# Substitutions in a nanobody against a HEAT repeat protein

The target is a HEAT repeat domain-containing protein from Actinomycetes.

Target sequence: MERLANLAAPLAAPGLGEVLCSIIERDISGLNTEDLVEILGDIGASEAAGSIFRMLQRRIAFDKPAYWLAQKSILALSEFGTEEADEYLRDMTRSDWPDPVRWHAAVALCVEDDLGFDEDRMLGHS

Starting nanobody, numbered sequentially along the chain: QVQLQESGGGLVQAGGSLRLSCAASGRTGRIRVMGWFRKAPGKEREFVAAIKLMSSKIYYADSVKGRFAFSRDNAKNTVYLQMNSLKPEDTAVYYCVALSGGPSIIDYEESYDYWGQGTQVTVSS

The two are predicted to dock like this:
């Protein structure tokens, strides 16, 4: 088994955020992308905003009905607090996205009332 | 995290004006709402005013509409509350508040993640 120094060298050279971005941009079967996105949010890897957005666009059709991947992606983008991340969140409130995603993005930006969104209608509850 | 620092409180005669400031520091890019609550002697804490930063929409409690004006300095993560035509009933400790996201029930004190230490405003008759 290689020493911890060998395992840490790739992480030291590139940031952990850059490594995880590379991983999530590839659609590798068997990886828990929700966990990777959560880590990106936790470490504040704001360079990942575009990678998360593109990944979610590719996977949104498979995220229904609960949209757990979208929810974690929105939380990570909100954690970044950058103009770029906020632009992605605002895009996710638009009609091109499923109503549950639009609801979660609007709530993350605190604009759900301003957009006239109703939780039960947007999440498909009655 | 986020720290909120109020300033501008003091003693003023009825009919006078004060301007409160609140500067946010720390991880401020996540802040979505900034606002003010106040606590008067013998009363519960009450909502005064707030701004949703992403939409720039401003909300006022009915008791202060037309007398108080909320504004922000986009460059400084700072909000201001201009308080005009002050009344003895406005006497309170004023708290700056901030919310980092989630459902925004802006007049509910439980919605807010961050609270300043408060600044005293006293309006003499």
């Amino acid at each position: 088994m290689e020493r911890l120094a060998n395992l840490a060298a790739p992480l030291a050279a590139p940031g952990l955020g850059e490594v995880l971005c590379s991983i999530i941009e590839r659609d590798i079967s068997g990886l828990n992308t929700e966990d990777l996105v959560e880590i990106l949010g936790d470490i504040g890897a704001s360079e990942a905003a575009g990678s998360i957005f593109r990944m979610l666009q590719r996977r949104i059709a498979f995220d229904k009905p609960a949209y757990w991947l979208a929810q974690k992606s929105i939380l990570a983008l909100s954690e970044f607090g950058t103009e770029e991340a906020d632009e992605y969140l605002r895009d996710m409130t638009r009609s091109d996205w499923p109503d549950p995603v639009r609801w979660h993005a609007a709530v993350a930006l605190c604009v759900e009332d301003d957009l006239g969104f109703d939780e039960d209608r947007m999440l498909g509850h009655s | 995290q986020v720290q909120l620092q109020e300033s501008g409180g003091g003693l003023v005669q009825a009919g006078g004006s004060l301007r409160l400031s609140c500067a946010a520091s720390g991880r401020t890019g996540r802040i979505r709402v900034m606002g003010w609550f106040r606590k008067a002697p013998g009363k519960e804490r009450e909502f005064v005013a707030a701004i949703k930063l992403m939409s720039s929409k401003i909300y006022y409690a009915d008791s202060v509409k037309g007398r108080f004006a909320f504004s922000r300095d986009n460059a400084k993560n700072t909000v201001y509350l201009q308080m005009n035509s002050l009344k003895p009933e406005d006497t309170a400790v004023y708290y700056c508040v901030a919310l980092s996201g989630g459902p925004s029930i802006i007049d509910y004190e439980e919605s807010y993640d961050y609270w300043g230490q408060g600044t005293q405003v006293t309006v003499s008759s």

All structures and effects described here come from computation, not from experiment.

Step 1. Predicted affinity after R32I stands below that of the starting design, which remains the incumbent. In CDR1, R32 forms a salt bridge with target D86, hydrogen-bonds to the backbone of A108 and packs against L109 and C110. The variant has no reliably modelled pose. Isoleucine can pack, but it probably cannot replace arginine's reach and polar tip.

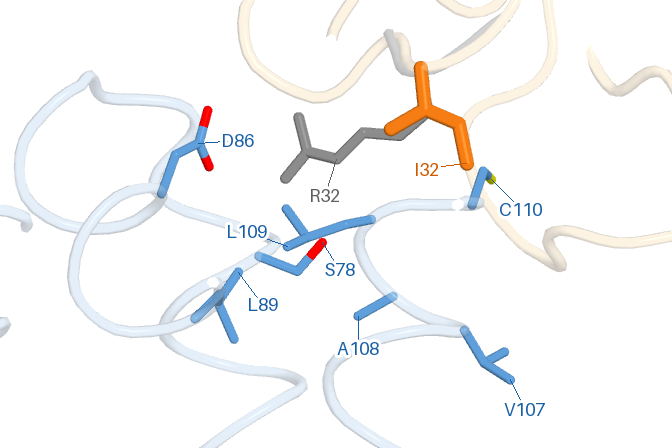
R32I, laid onto the earlier pose near target D86, A108, L109 and C110, with the old side chain gray, the new one orange and target residues blue. Dashes in these pictures mark polar contacts in a single prediction; the description keeps to bonds found in a majority of the models.

Step 2. Under G29R, the interface is predicted to become weaker. G29 in CDR1 only grazes G81, in a target loop, and with arginine the complex cannot be placed with confidence. So faint a contact explains little, though the CDR1 loop may need glycine's small size or flexibility here.

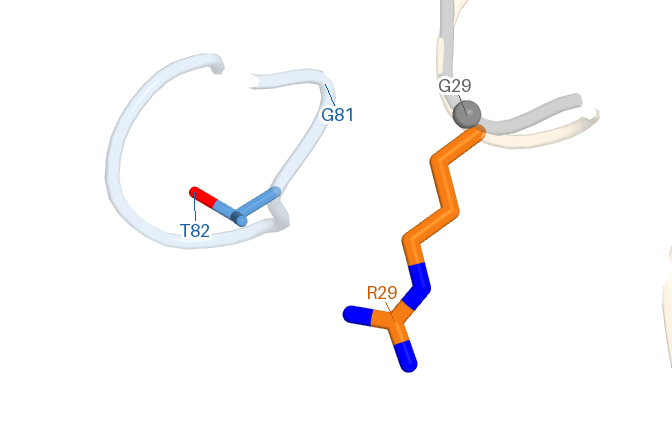
G29R beside target G81 and T82.

Step 3. In the K52M variant, predicted recognition of the target is poorer than in the incumbent. K52 in CDR2 makes a salt bridge with target D114, while the variant's binding mode is uncertain. Methionine is of similar length but uncharged, which suggests that the lysine's positive tip is what counts.

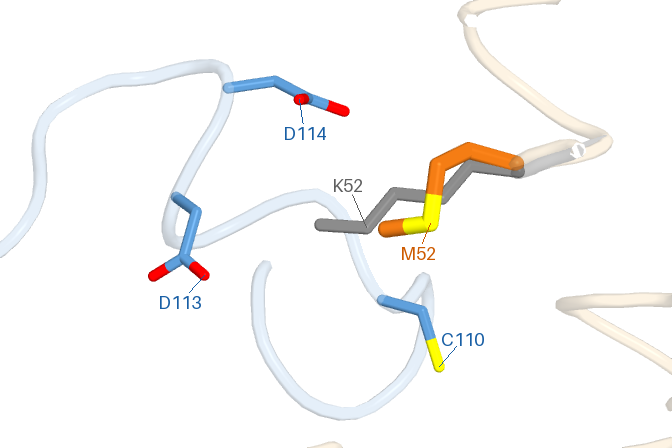
K52M, laid onto the earlier pose near target C110, D113 and D114.

Step 4. Built from the incumbent, the G102F variant is predicted to be the weaker binder. G102 in CDR3 hydrogen-bonds to target V107, backbone to backbone, and no dependable pose emerges with phenylalanine. Such a bond brings the chains close together, so a side chain may crowd the contact or alter the loop's shape.

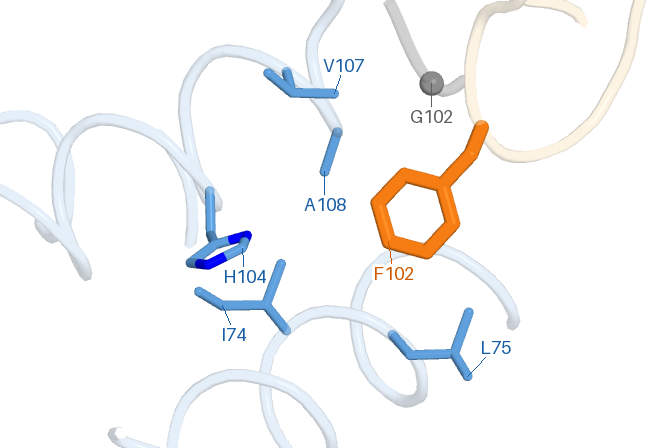
G102F among target I74, L75, H104, V107 and A108.

Step 5. If S55V is introduced, the predicted verdict for binding is improvement, and the variant becomes the incumbent. In CDR2, S55 hydrogen-bonds to target D114, whereas V55 packs against target V111. Binder K57 also gains a salt bridge with D114. The likely benefit is that a compact nonpolar side chain meets a nonpolar neighbor while the aspartate finds another partner.

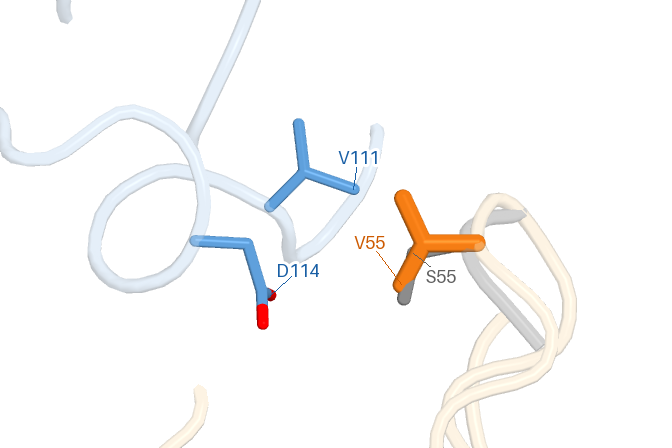
S55V beside target V111 and D114.

Step 6. Predicted affinity after K52N stands far below that of the incumbent. K52 now hydrogen-bonds to the backbone of target C110 as well as pairing with D114, and the asparagine variant cannot be positioned reliably. Asparagine is polar, but short and neutral. Together with K52M, this points to a need for both length and positive charge.

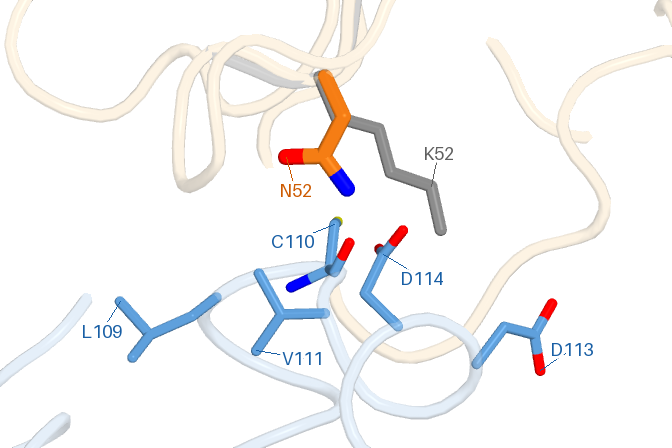
K52N, laid onto the earlier pose near target C110, D113 and D114.

Step 7. Under G101I, the interface is expected to become much weaker. G101 in CDR3 lightly brushes target V107, A108 and C110, and the model gives no trustworthy arrangement for isoleucine. Although these neighbors are largely nonpolar, there may be no room for a branched side chain. A light contact need not mean an empty pocket.

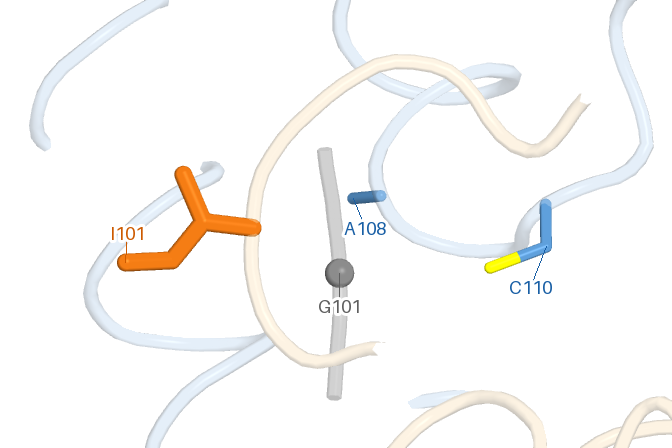
G101I beside target A108 and C110.

Step 8. In the P103E variant, predicted recognition is about equal to that of the incumbent, which is retained. P103 in CDR3 makes only marginal contact with target V107 and E112. E103 packs against V107 but brings its negative charge close to target E119, and binder S104 loses its packing on C110 and its hydrogen bonds to E112. The added packing may offset these costs.

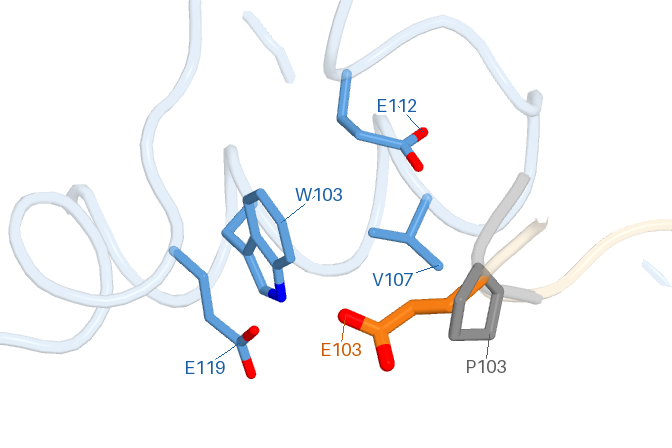
P103E among target W103, V107, E112 and E119.

Step 9. The S104D variant is predicted to be a far weaker binder than the incumbent. S104 in CDR3 packs against target C110 and hydrogen-bonds to E112 through both backbone and side chain. With aspartate, the pose is unresolved. A larger group without serine's hydroxyl probably fits this site poorly, and a negative charge beside E112 may add to the problem.

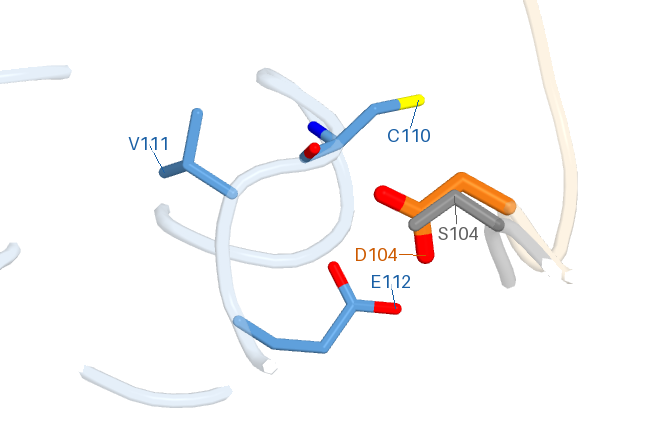
S104D, laid onto the earlier pose near target C110, V111 and E112.

Step 10. If G102T is introduced, the predicted verdict is severe impairment. The glycine's backbone bond to target V107 is again at stake, and again the variant has no convincing pose. Threonine is much smaller than phenylalanine and is polar, so the two results suggest that this position is best left without a side chain.

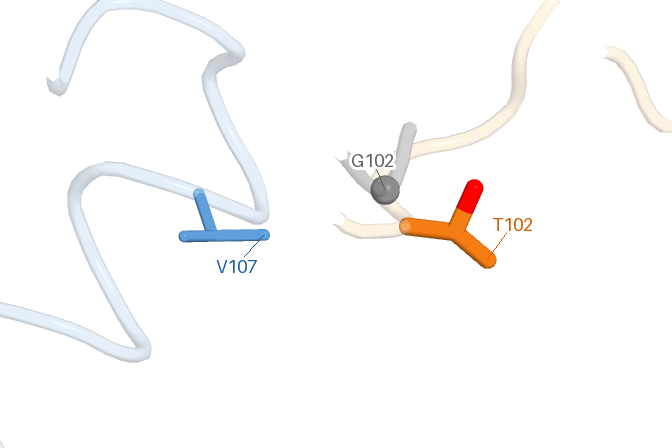
G102T beside target V107.

Step 11. Modelled affinity after M54D stands far below that of the incumbent. M54 in CDR2 packs against target R90 and L109, and also makes a backbone hydrogen bond with R90. The variant's placement is uncertain. Aspartate could in principle pair with arginine, but the result suggests that methionine's long nonpolar side chain serves this patch better.

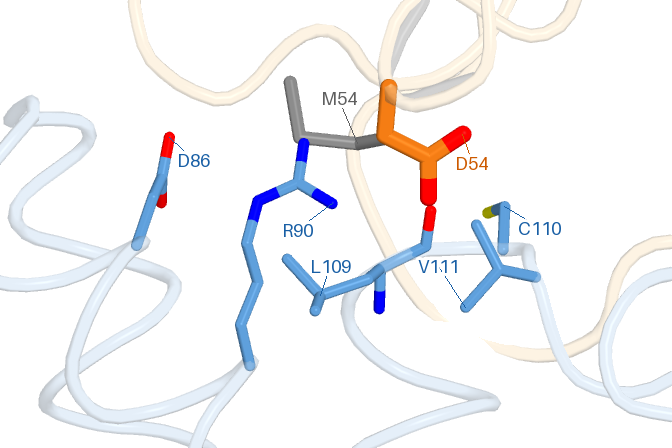
M54D, laid onto the earlier pose near target D86, R90 and L109.

Step 12. Under R30I, the interface is predicted to become stronger, and the substitution joins S55V in the incumbent. R30 in CDR1 packs against target E79 and forms a salt bridge with it. I30 keeps only the packing, and binder M54 loses its backbone hydrogen bond with R90. These losses do not explain the gain. Possibly an exposed salt bridge is worth little here, and the less flexible isoleucine packs at a lower cost.

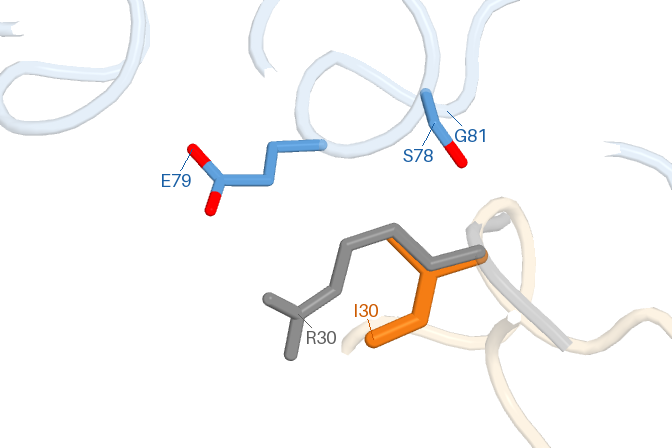
R30I beside target S78, E79 and G81.

Step 13. In the K52N variant of this new incumbent, predicted recognition is much poorer. As in step 6, the lysine links the target's C110 backbone and D114, and asparagine leaves the complex without a reliable model. The apparent need for a long, positive side chain persists after the change in CDR1.

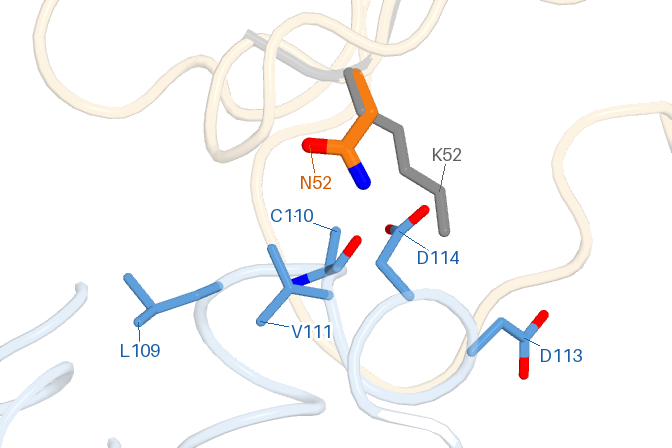
K52N, laid onto the earlier pose near target L109, C110, V111 and D114.

Step 14. Built from the incumbent, the L99K variant is predicted to be by far the stronger binder, and it is carried forward with S55V and R30I. L99 in CDR3 packs against target C110, which K99 scarcely reaches. Elsewhere, binder M54 regains its backbone hydrogen bond with R90, and binder S104 gains a hydrogen bond to the C110 backbone. The benefit therefore seems indirect, perhaps a better seating of the loops. Positive charge may also suit this acidic target, although K99 shows no salt bridge.

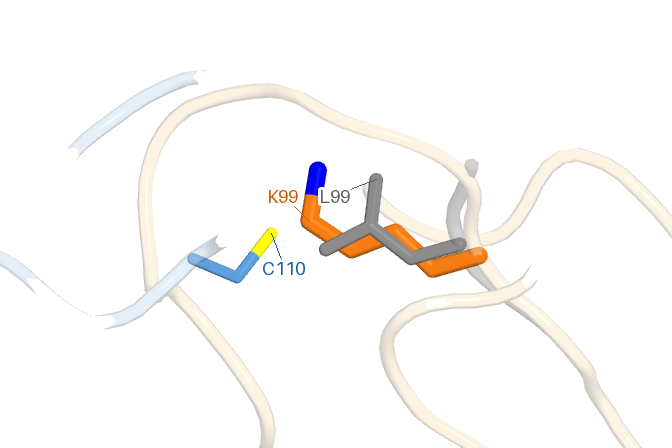
L99K beside target C110.

Step 15. If D113A is introduced into the binder, the predicted verdict is essentially no change, and the incumbent stays. Neither aspartate nor alanine at this CDR3 position keeps a steady contact with the target. Removing a negative charge away from the interface evidently does little, even against an acidic partner.

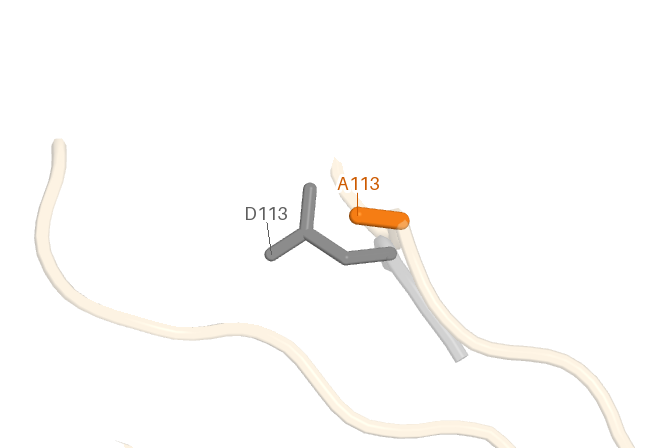
D113A in the binder, with no target residue close enough to be drawn.

Step 16. Predicted affinity after V55R stands far below that of the incumbent. V55 packs against target V111, and the arginine variant settles into no clear pose. Target D113 and D114 are nearby, but arginine is probably too large to exploit them. With valine ahead of both serine and arginine, the site appears to prefer something compact and nonpolar.

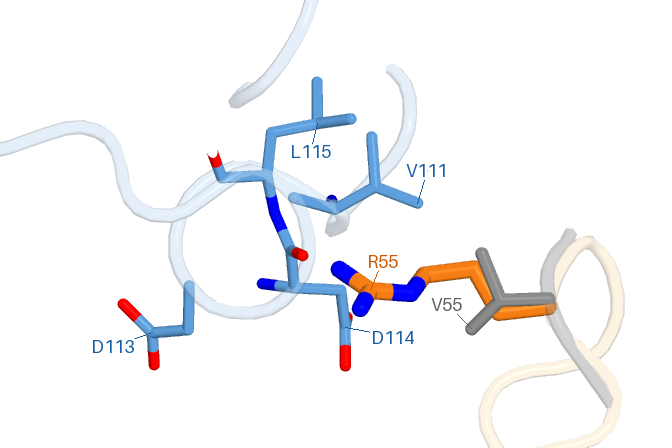
V55R, laid onto the earlier pose near target V111, D113, D114 and L115.

Step 17. Under S104N, the interface is expected to become much weaker. Binder S104 now hydrogen-bonds to the target's C110 backbone as well as to E112, and no secure pose is found with asparagine. Because this neutral residue fares badly too, charge repulsion is unlikely to be the whole story of S104D. Serine's size and hydroxyl geometry offer an explanation that fits both.

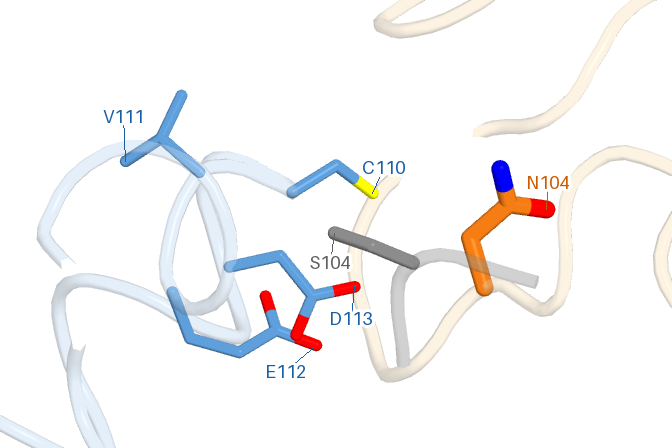
S104N, laid onto the earlier pose near target C110, V111, E112 and D113.

Step 18. In the S100Q variant, predicted recognition is much poorer than in the incumbent. Serine and glutamine at this CDR3 position both just skim target C110, while binder M54 loses its backbone hydrogen bond with R90. That bond also disappears under R30I, where predicted binding improves, so the contacts do not account for so large a drop.

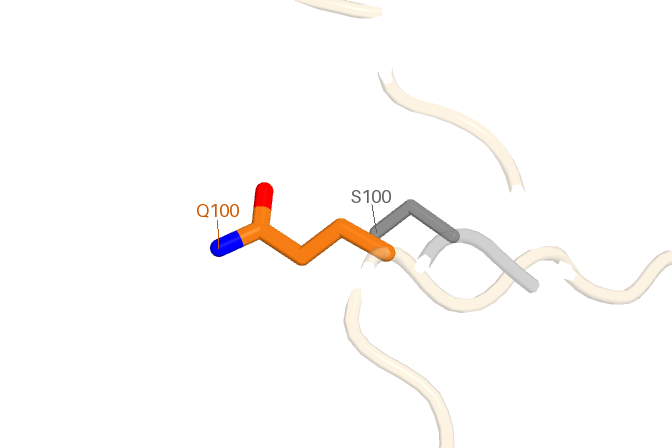
S100Q, with no target residue close enough to be drawn.

The best design overall is R30I+S55V+L99K, which is predicted to bind far better than the starting nanobody and has a confidently modelled interface.

Final sequence: QVQLQESGGGLVQAGGSLRLSCAASGRTGIIRVMGWFRKAPGKEREFVAAIKLMVSKIYYADSVKGRFAFSRDNAKNTVYLQMNSLKPEDTAVYYCVAKSGGPSIIDYEESYDYWGQGTQVTVSS

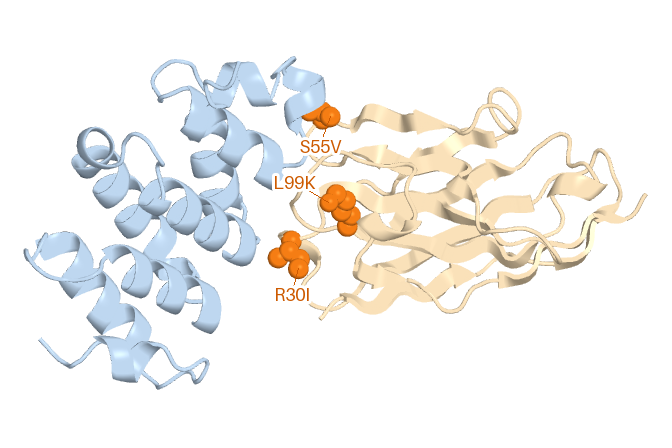
The final complex, with the target pale blue, the binder pale orange and the side chains that differ from the start as orange spheres.

The predictions favor a binder that grips the target's mostly helical stretch from V107 to D114, with further contacts at S78, E79, D86 and R90. They favor long, positive side chains at binder positions 32 and 52: R32 reaches target S78, D86 and the A108 backbone, while K52 pairs with D114, supported by binder K57 and Y59. Nonpolar packing comes from binder M54 on target R90 and L109, V55 on V111, V33 on C110 and I30 on E79, whose backbone also hydrogen-bonds to binder R27. In CDR3, they favor lysine over leucine at 99, serine at 100, glycine at 101 and 102 against target V107 and its neighbors, and serine at 104 to bond with C110 and E112.

The changes to avoid, on these predictions, are removing the charge at binder positions 32 or 52, putting aspartate at 54, and adding bulk at 29, 55, 100, 101, 102 or 104. Binder positions 103 and 113 tolerate the substitutions tried without gaining from them. An opposite charge nearby on the target is not enough to justify a charged residue, since fit appears to matter at least as much.